Designing a minibinder against a Leotiomycetes cytochrome P450

The target is a cytochrome P450 from Leotiomycetes: MFSTAKIASALALSSLASGMALNHKRAAETGVQLYVYGSGYGTPLTYADGFAYFGRTSPADAVVSTNITFTLDNAVVSVPWTIAANSSTVSFTSDLSMYIIPSNGSFAPVGFSTAADLPTGAVNSGFTFYGRTVSYVTPSSLDYQMNFWANATTTPYVYALYWKSKSATVPSTAFPVVVKSTSPTFLI

The starting binder is: MEELLKDLAEHLKDYPGKYDDEEPLQYIVIDYLSDNEDIDYEDFTPEDIKEIAKKFKEYLKKQ

Predicted structure:
Amino acid sequence: MFSTAKIASALALSSLASGMALNHKRAAETGVQLYVYGSGYGTPLTYADGFAYFGRTSPADAVVSTNITFTLDNAVVSVPWTIAANSSTVSFTSDLSMYIIPSNGSFAPVGFSTAADLPTGAVNSGFTFYGRTVSYVTPSSLDYQMNFWANATTTPYVYALYWKSKSATVPSTAFPVVVKSTSPTFLI
Amino acid sequence: MEELLKDLAEHLKDYPGKYDDEEPLQYIVIDYLSDNEDIDYEDFTPEDIKEIAKKFKEYLKKQ
């Protein structure tokens, strides 16, 4: 039973390697860790139950939570950013990519899904770094948007990562954050 | 504070687009503070960042 789960994890890594080989001009990066800054020192961007979180711990009521790494190609904004569990006990059985809902007026969580399961209005591409900062570039312009926000959870010092579109109304406890590839100098 | 605002204004030149309101300026402030090795970023709360962005907006109006 558990041997099968280990085999599935190895197959997922093999698939990522094969996809990278098909893109001759530029190797995709794998194993990229992201961090969220905006309240004290930065903490890792993590997965819990299909959504992105950060803070001191995982959400207390999460059924599946794990640290994650990203596979991405910074030169090709049309390539989705996919995730792998960075865990000895959790593995993903599907090819999950990061998405936002950038519809005007929307304040919605950053999530992870297969392409087939994308919510209405979600996009799973357009992500790139400006410097070390994760941004979204709209199809209609080369405008780099950094509209990530923290929304409080019921777990103290644990925040859900949200995307704030133009004109969205936000909770009074929500605040802007920046997602970066730069790790904190000190892990506390 | 004046030295910080000058440094932020120089840093802003590296960003594409127009950052002239408090909310967009908060992203710039966070990016600068978290990337600066000489600053102890762990001491800054969201309220501190919001106050800095407010002062940064006022500083830019005077340029």
């Amino acid at each position: 039973m558990f041997s099968t789960a280990k085999i599935a994890s190895a197959l997922a890594l093999s698939s990522l390697a094969s996809g990278m080989a098909l893109n001759h001009k530029r190797a995709a990066e794998t194993g990229v860790q992201l961090y969220v800054y905006g309240s004290g020192y930065g903490t890792p961007l993590t997965y819990a139950d299909g959504f992105a979180y950060f803070g001191r711990t995982s959400p207390a009521d999460a059924v599946v939570s794990t640290n994650i790494t990203f596979t991405l190609d910074n030169a090709v904004v049309s390539v989705p950013w996919t995730i792998a569990a960075n865990s000895s006990t959790v593995s993903f059985t599907s090819d999950l990519s990061m998405y936002i809902i950038p519809s005007n007026g929307s304040f919605a969580p950053v999530g992870f899904s297969t392409a087939a399961d994308l919510p209405t209005g979600a996009v799973n591409s357009g992500f790139t770094f400006y410097g070390r900062t994760v941004s979204y570039v709209t199809p209609s312009s080369l405008d780099y948007q950094m509209n990530f926000w923290a929304n409080a959870t019921t777990t103290p010092y644990v925040y859900a990562l949200y995307w704030k579109s133009k004109s969205a109304t936000v909770p009074s406890t929500a605040f802007p954050v920046v997602v970066k590839s730069t790790s904190p100098t000190f892990l506390i | 504070m004046e030295e910080l605002l000058k440094d932020l204004a120089e840093h802003l030149k590296d960003y594409p687009g127009k950052y002239d309101d408090e909310e967009p300026l908060q992203y710039i402030v966070i990016d600068y503070l978290s990337d600066n090795e000489d600053i102890d970023y762990e001491d800054f709360t969201p309220e501190d960042i919001k106050e800095i962005a407010k002062k940064f907006k006022e500083y830019l109006k005077k340029q």

Every structure and outcome here reflects a computed view of the interface, not a laboratory measurement.

Is predicted binding improved or spoiled by giving the binder alanine in place of Glu23, asparagine in place of Asp31 and glycine in place of Phe44? It is badly spoiled. In the starting design, which is the first reference, Glu23 forms a salt bridge with target Lys164, Asp31 forms another with target Lys180, and the Phe44 backbone hydrogen-bonds to target Gly40. The variant cannot be placed reliably. Lost charges or a looser loop could be responsible, but the mutations cannot be judged separately.

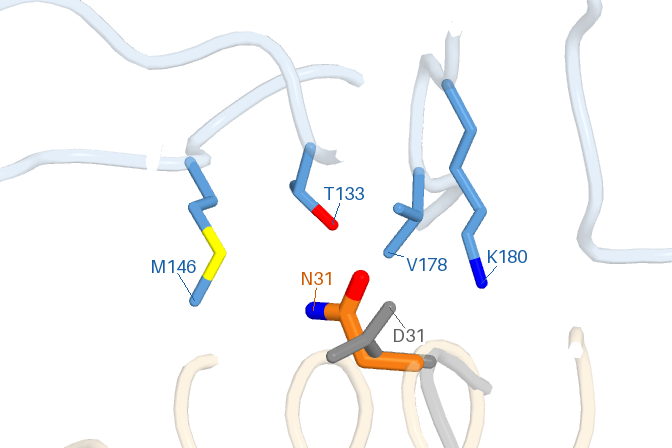
Asparagine (orange) in place of binder Asp31 (gray), overlaid on the reference pose, with target Thr133, Met146, Val178 and Lys180 in blue. Only one of the repeated predictions is pictured each time, with dashes for its possible hydrogen bonds; the text counts only contacts that most of the models share.

Is a binder with lysine in place of Ile30 predicted to bind less well than the reference? Yes, far less well. Ile30, on the binder's second helix, rests against target Tyr37, Gly38, Pro176, Val177 and Val178. With lysine, no dependable pose emerges, probably because this largely nonpolar patch offers a buried charge no partner.

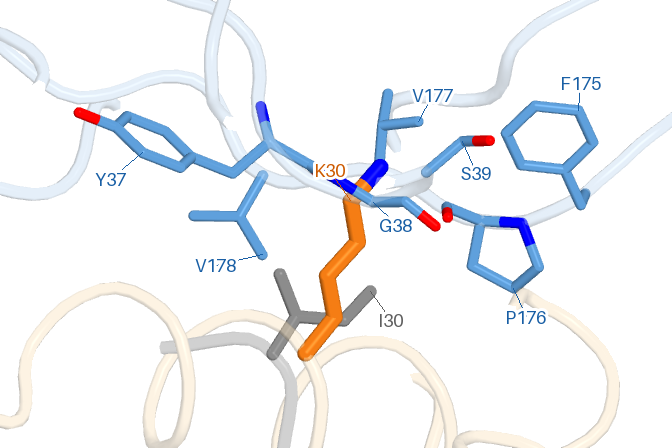
Lysine in place of binder Ile30, overlaid on the reference pose, with target Tyr37, Gly38 and Pro176 to Val178.

Is predicted binding preserved when the binder has phenylalanine in place of Asp14, tyrosine in place of Ile30 and leucine in place of Pro46? No, it is greatly reduced. In the reference, Asp14 has a backbone hydrogen bond with target Tyr130, and Pro46 lies against target Ser39 and Phe175. The variant finds no convincing position. Tyrosine may be too bulky for the space Ile30 fills, though the other mutations could also contribute.

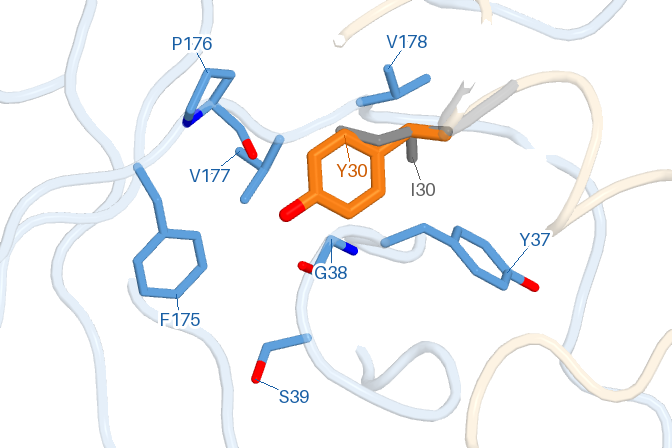
Tyrosine in place of binder Ile30, overlaid on the reference pose, with target Tyr37 to Ser39 and Phe175 to Val178.

True or false: phenylalanine in place of the binder's Tyr41 boosts predicted affinity. False; it stays about level. This loop tyrosine touches target Tyr37, Gly40 and Tyr41 and hydrogen-bonds to the backbone of target Gly38. Phenylalanine loses that bond but lies against target Tyr37 and Gly38, suggesting that the hydroxyl is dispensable. The starting design remains the reference.

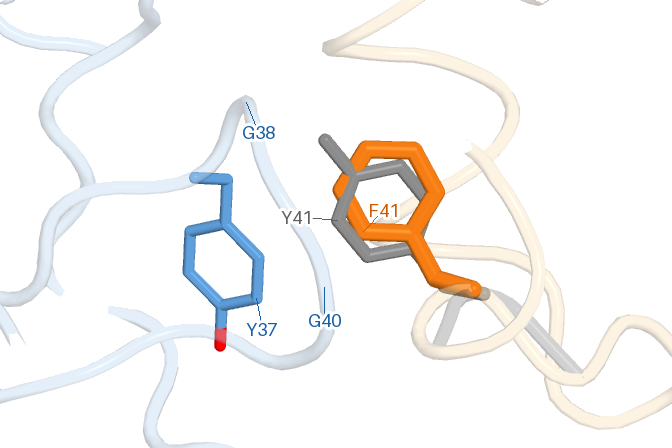
Phenylalanine in place of binder Tyr41, with target Tyr37, Gly38 and Gly40.

Does phenylalanine in place of the binder's Tyr27 tend to improve or spoil predicted binding? It tends to improve it, and this variant becomes the reference. On the second helix, Tyr27 meets target Met146, Asn147, Pro176 and Val178 and hydrogen-bonds to target Trp149. Phenylalanine gives up the bond, keeps the packing and also reaches target Val177. A plain ring probably suits this greasy site because there is no hydroxyl to strip of water.

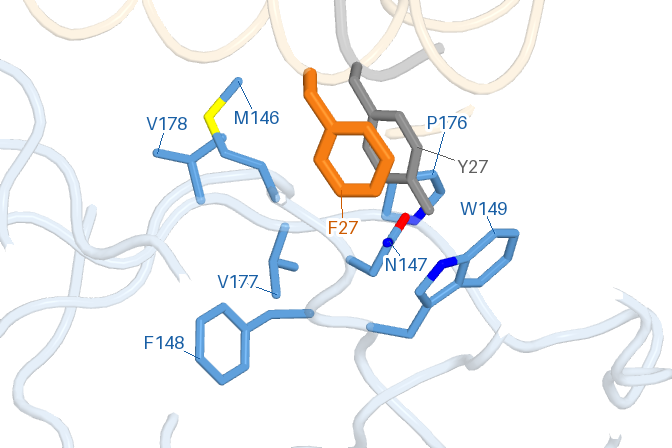
Phenylalanine in place of binder Tyr27, with target Met146 to Trp149 and Pro176 to Val178.

With tryptophan in place of Tyr15, is the binder expected to bind less well than the reference? No, about as well. In the reference, this loop residue leans on target Met146, and the larger indole reaches target Tyr130 too. The added contact brings no clear benefit, so the mutation is not kept at this step.

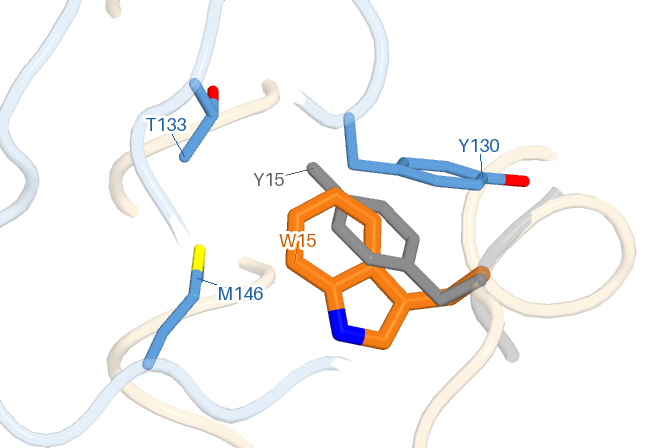
Tryptophan in place of binder Tyr15, with target Tyr130, Thr133 and Met146.

Is modelled binding preserved in a binder with alanine in place of Asp31, glutamate in place of Asp35 and glutamate in place of Asp38? Yes, essentially preserved, and the reference stands. Asp31 hydrogen-bonds to target Thr133 and pairs with target Lys180, whereas alanine only grazes them. Glu35 retains its predecessor's salt bridge to that lysine, which may cushion the loss. Binder position 38 makes no lasting contact either way.

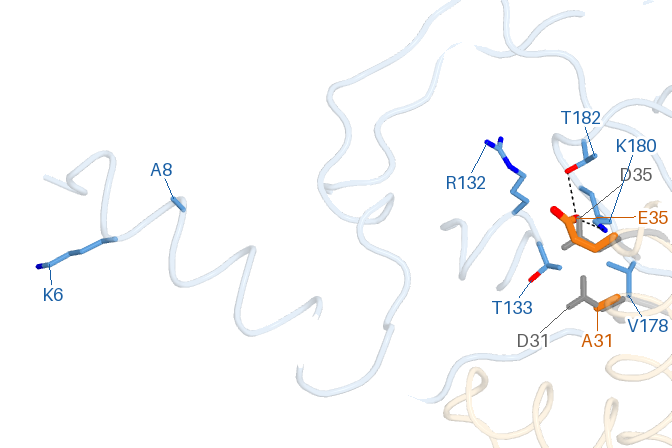
Alanine in place of binder Asp31 and glutamate in place of Asp35, with target residues including Thr133, Val178 and Lys180.

True or false: glutamate in place of Asp14 raises the binder's computed affinity. False; it falls sharply. Asp14, at the end of the first helix, has a backbone hydrogen bond with target Tyr130, while the variant has no trustworthy pose. The charge is unchanged and the side chain is just a methylene longer, so the contacts do not explain a drop this large.

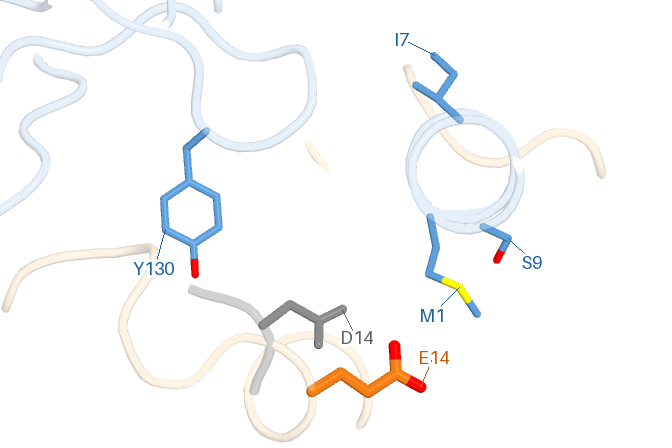
Glutamate in place of binder Asp14, with target Met1, Ile7, Ser9 and Tyr130.

Do isoleucine in place of Phe27, tryptophan in place of Ser34 and tryptophan in place of Asn36 improve or spoil the binder's predicted hold on the target? They spoil it. Of the patch that Phe27 covers, isoleucine reaches only target Met146. Trp34 exchanges serine's hydrogen bond to target Lys180 for one to the backbone of target Gly40, position 36 still has no stable contact, and the binder shifts. Losing the ring at 27 is a plausible cause, but this step does not isolate it.

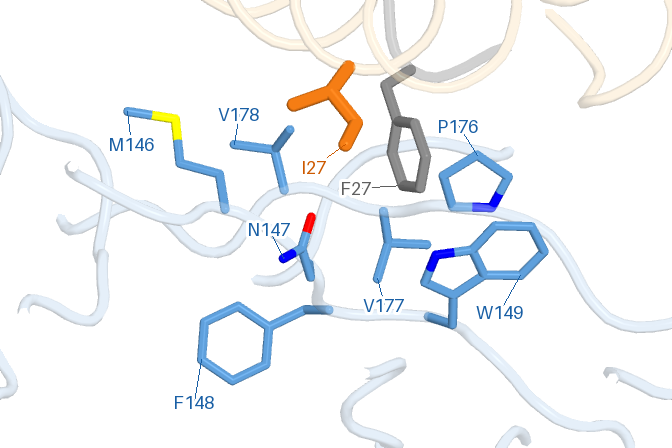
Isoleucine in place of binder Phe27, with target Met146 to Trp149 and Pro176 to Val178.

Is a binder with methionine in place of Leu33, threonine in place of Ser34 and serine in place of Glu42 predicted to bind less well than the reference? No, it is predicted to bind better, and all three mutations carry forward. Met33, like the leucine, has no persistent target contact. Thr34 still touches target Tyr37 and hydrogen-bonds to target Lys180, while Ser42 keeps contact with target Tyr41 but lets go of Gly40. These contacts leave the gain unexplained.

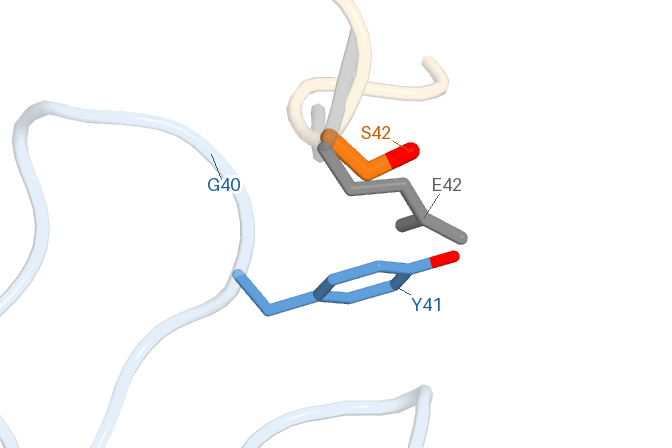
Serine in place of binder Glu42, with target Gly40 and Tyr41.

Is predicted binding preserved with methionine in place of the binder's Phe27? No, it is much reduced. Methionine keeps contact with target Met146, Asn147 and Pro176 but loses Trp149, Val177 and Val178, and binder Ile30 comes away from target Pro176. Being hydrophobic seems insufficient here: a flexible chain probably cannot cover the site as a broad, rigid ring does.

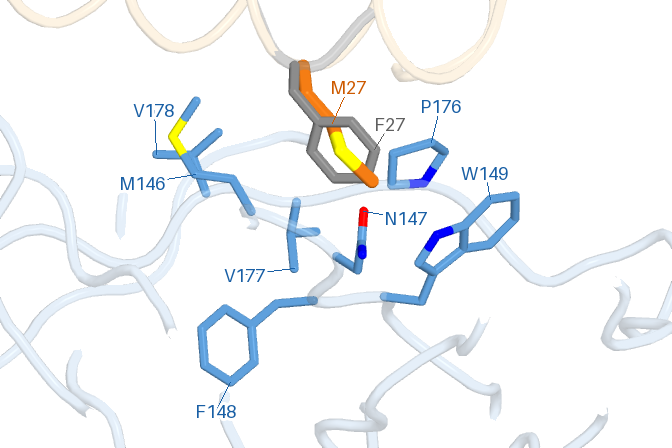
Methionine in place of binder Phe27, with target Met146 to Trp149 and Pro176 to Val178.

True or false: alanine in place of Lys13, tryptophan in place of Tyr15 and phenylalanine in place of Tyr19 boost the binder's predicted affinity. True; it goes up, making this the new reference. Trp15 adds target Thr133 to the tyrosine's contacts with Tyr130 and Met146. Phe19 settles against target Met146, which Tyr19 only brushes, and position 13 stays out of steady contact. Nearby, binder Pro16 gains a backbone hydrogen bond with target Tyr144. The loop may fit more snugly overall, but since Trp15 alone makes little difference in an earlier reference, no single mutation can be credited.

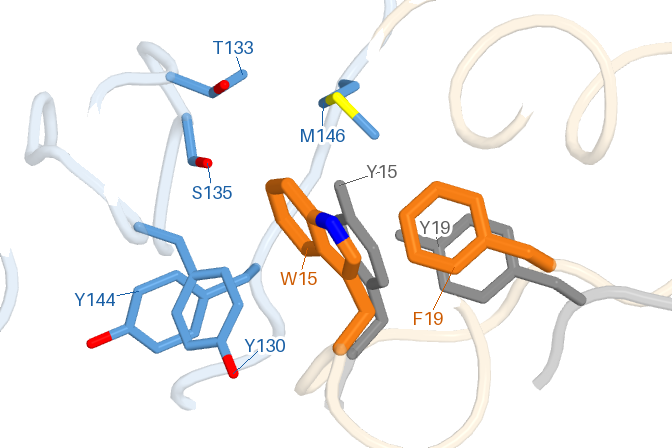
Tryptophan in place of binder Tyr15 and phenylalanine in place of Tyr19, with target Tyr130, Thr133, Tyr144 and Met146.

Would arginine in place of the binder's Phe27 be expected to improve or spoil binding? It is expected to spoil it severely. Arginine retains much of the ring's packing and hydrogen-bonds to the backbones of target Met146, Phe148 and Val177. However, the binder moves, Pro16 loses its bond to target Tyr144, and Phe19 leaves target Met146. The new bonds apparently fail to repay the cost of putting a charge in a nonpolar site.

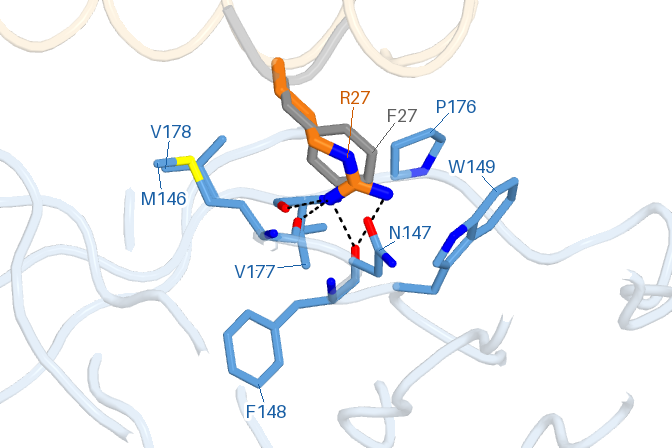
Arginine in place of binder Phe27, with target Met146 to Trp149 and Pro176 to Val178.

Does alanine in place of the binder's Asn36 give weaker predicted binding than the reference? No, it is about the same, and the reference is retained. Neither side chain engages the target consistently from this loop, which fits the neutral result. Elsewhere, binder Ile49 gains contact with target Gly38, and binder Phe44 loses its backbone bond to target Gly40.

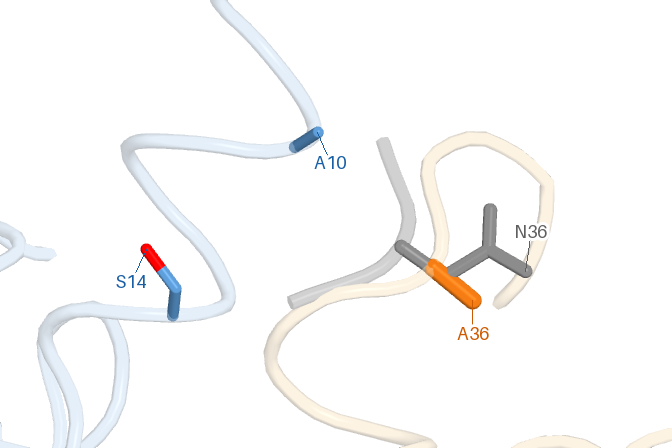
Alanine in place of binder Asn36, with target Ala10 and Ser14.

Is computed binding preserved when the binder carries glutamate in place of Asp14, threonine in place of Asp21 and tyrosine in place of Phe44? No, it is reduced. Glu14 loses the hydrogen bond with target Tyr130 and hardly reaches it, and binder Pro16 loses its bond to target Tyr144. Tyr44 keeps the backbone bond to target Gly40, and position 21 has no regular contact before or after. Glu14 is the likeliest cause, given the harm it does alone.

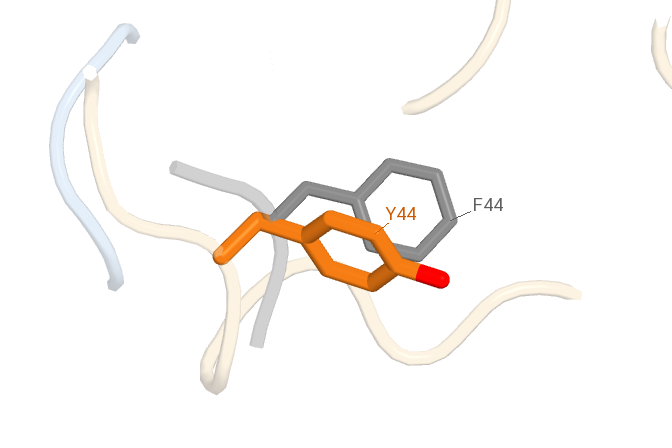
Tyrosine in place of binder Phe44, with no target residue near enough to be drawn.

True or false: phenylalanine in place of Tyr41, made in the present reference, increases the binder's predicted affinity. False; again it holds level, and tyrosine stays. The ring's contact moves from target Tyr37 to Gly38, while binder Ser42 picks up target Gly40 and binder Ile30 loses target Gly38. These small exchanges appear to cancel.

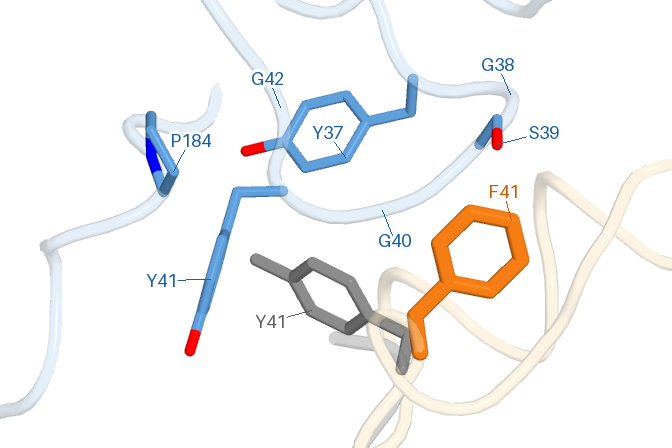
Phenylalanine in place of binder Tyr41, with target Tyr37 to Gly42 and Pro184.

Is modelled binding improved or spoiled in a binder with tyrosine in place of Asp14, isoleucine in place of Trp15 and leucine in place of Ser42? It is spoiled. Tyr14 keeps the backbone bond with target Tyr130, and Leu42 adds contacts with target Gly40 and Phe186. Ile15, however, touches only target Tyr130, giving up Thr133 and Met146. The binder repositions, and its Phe19 also leaves target Met146. Uncovering that methionine may outweigh the additions, though the mutations' effects are entangled.

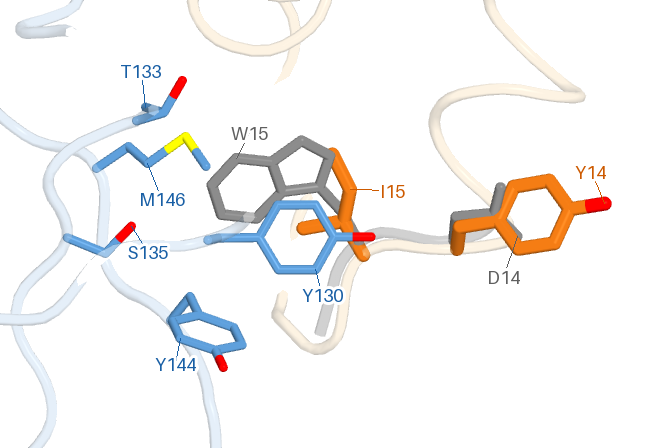
Isoleucine in place of binder Trp15 and tyrosine in place of Asp14, with target Tyr130, Thr133, Tyr144 and Met146.

Is a binder with isoleucine in place of Tyr32, methionine in place of Asn36 and histidine in place of Pro46 predicted to bind less well than the reference? Yes, far less well. Previously without steady contacts, position 32 now meets target Phe2 and position 36 skims target Met1. His46, on the third helix, keeps proline's packing against target Ser39 and Phe175 and adds hydrogen bonding to that serine. Yet the pose changes, and binder Trp15, Pro16 and Phe19 each lose an interaction. The local gains may come at that loop's expense, with no one mutation clearly responsible.

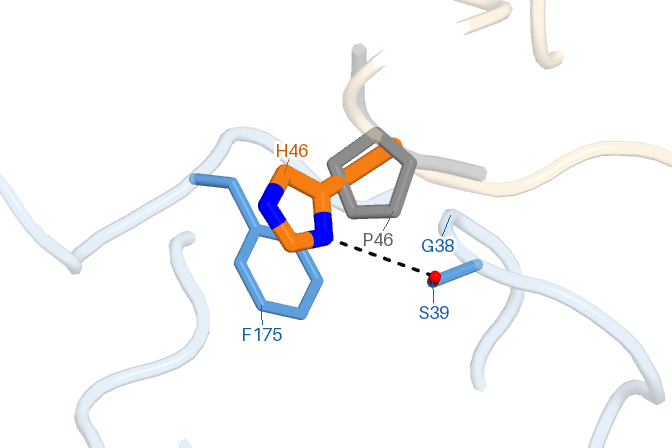
Histidine in place of binder Pro46, with target Gly38, Ser39 and Phe175.

The best design overall carries Ala13, Trp15, Phe19, Phe27, Met33, Thr34 and Ser42. Its interface is confidently modelled, and it is predicted to bind far better than the starting design.

Its sequence is: MEELLKDLAEHLADWPGKFDDEEPLQFIVIDYMTDNEDIDYSDFTPEDIKEIAKKFKEYLKKQ

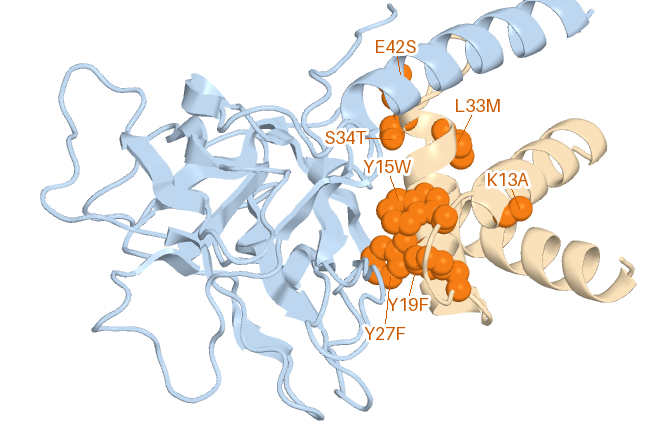
The whole final complex, with the target pale blue, the binder pale orange and the side chains that differ from the start as orange spheres.

The predictions favor a binder whose second helix lays nonpolar side chains across target Pro176 to Val178. Phenylalanine is the best residue tried at binder position 27, ahead of tyrosine and far ahead of methionine or arginine, and isoleucine suits position 30, where lysine fares badly. Beside this core, they favor aspartate at binder position 14 and the combination of Trp15, Pro16 and Phe19 against target Tyr130, Tyr144 and Met146.

At the rim, the favored design pairs Glu23 with target Lys164, and Asp31 and Thr34 with target Lys180, although Asp31 appears replaceable. Binder position 41 accepts either tyrosine or phenylalanine. The predictions argue against charge in the nonpolar core, loss of the ring at 27, glutamate at 14, and new contacts that come with a shift pulling the binder's aromatic loop off target Met146.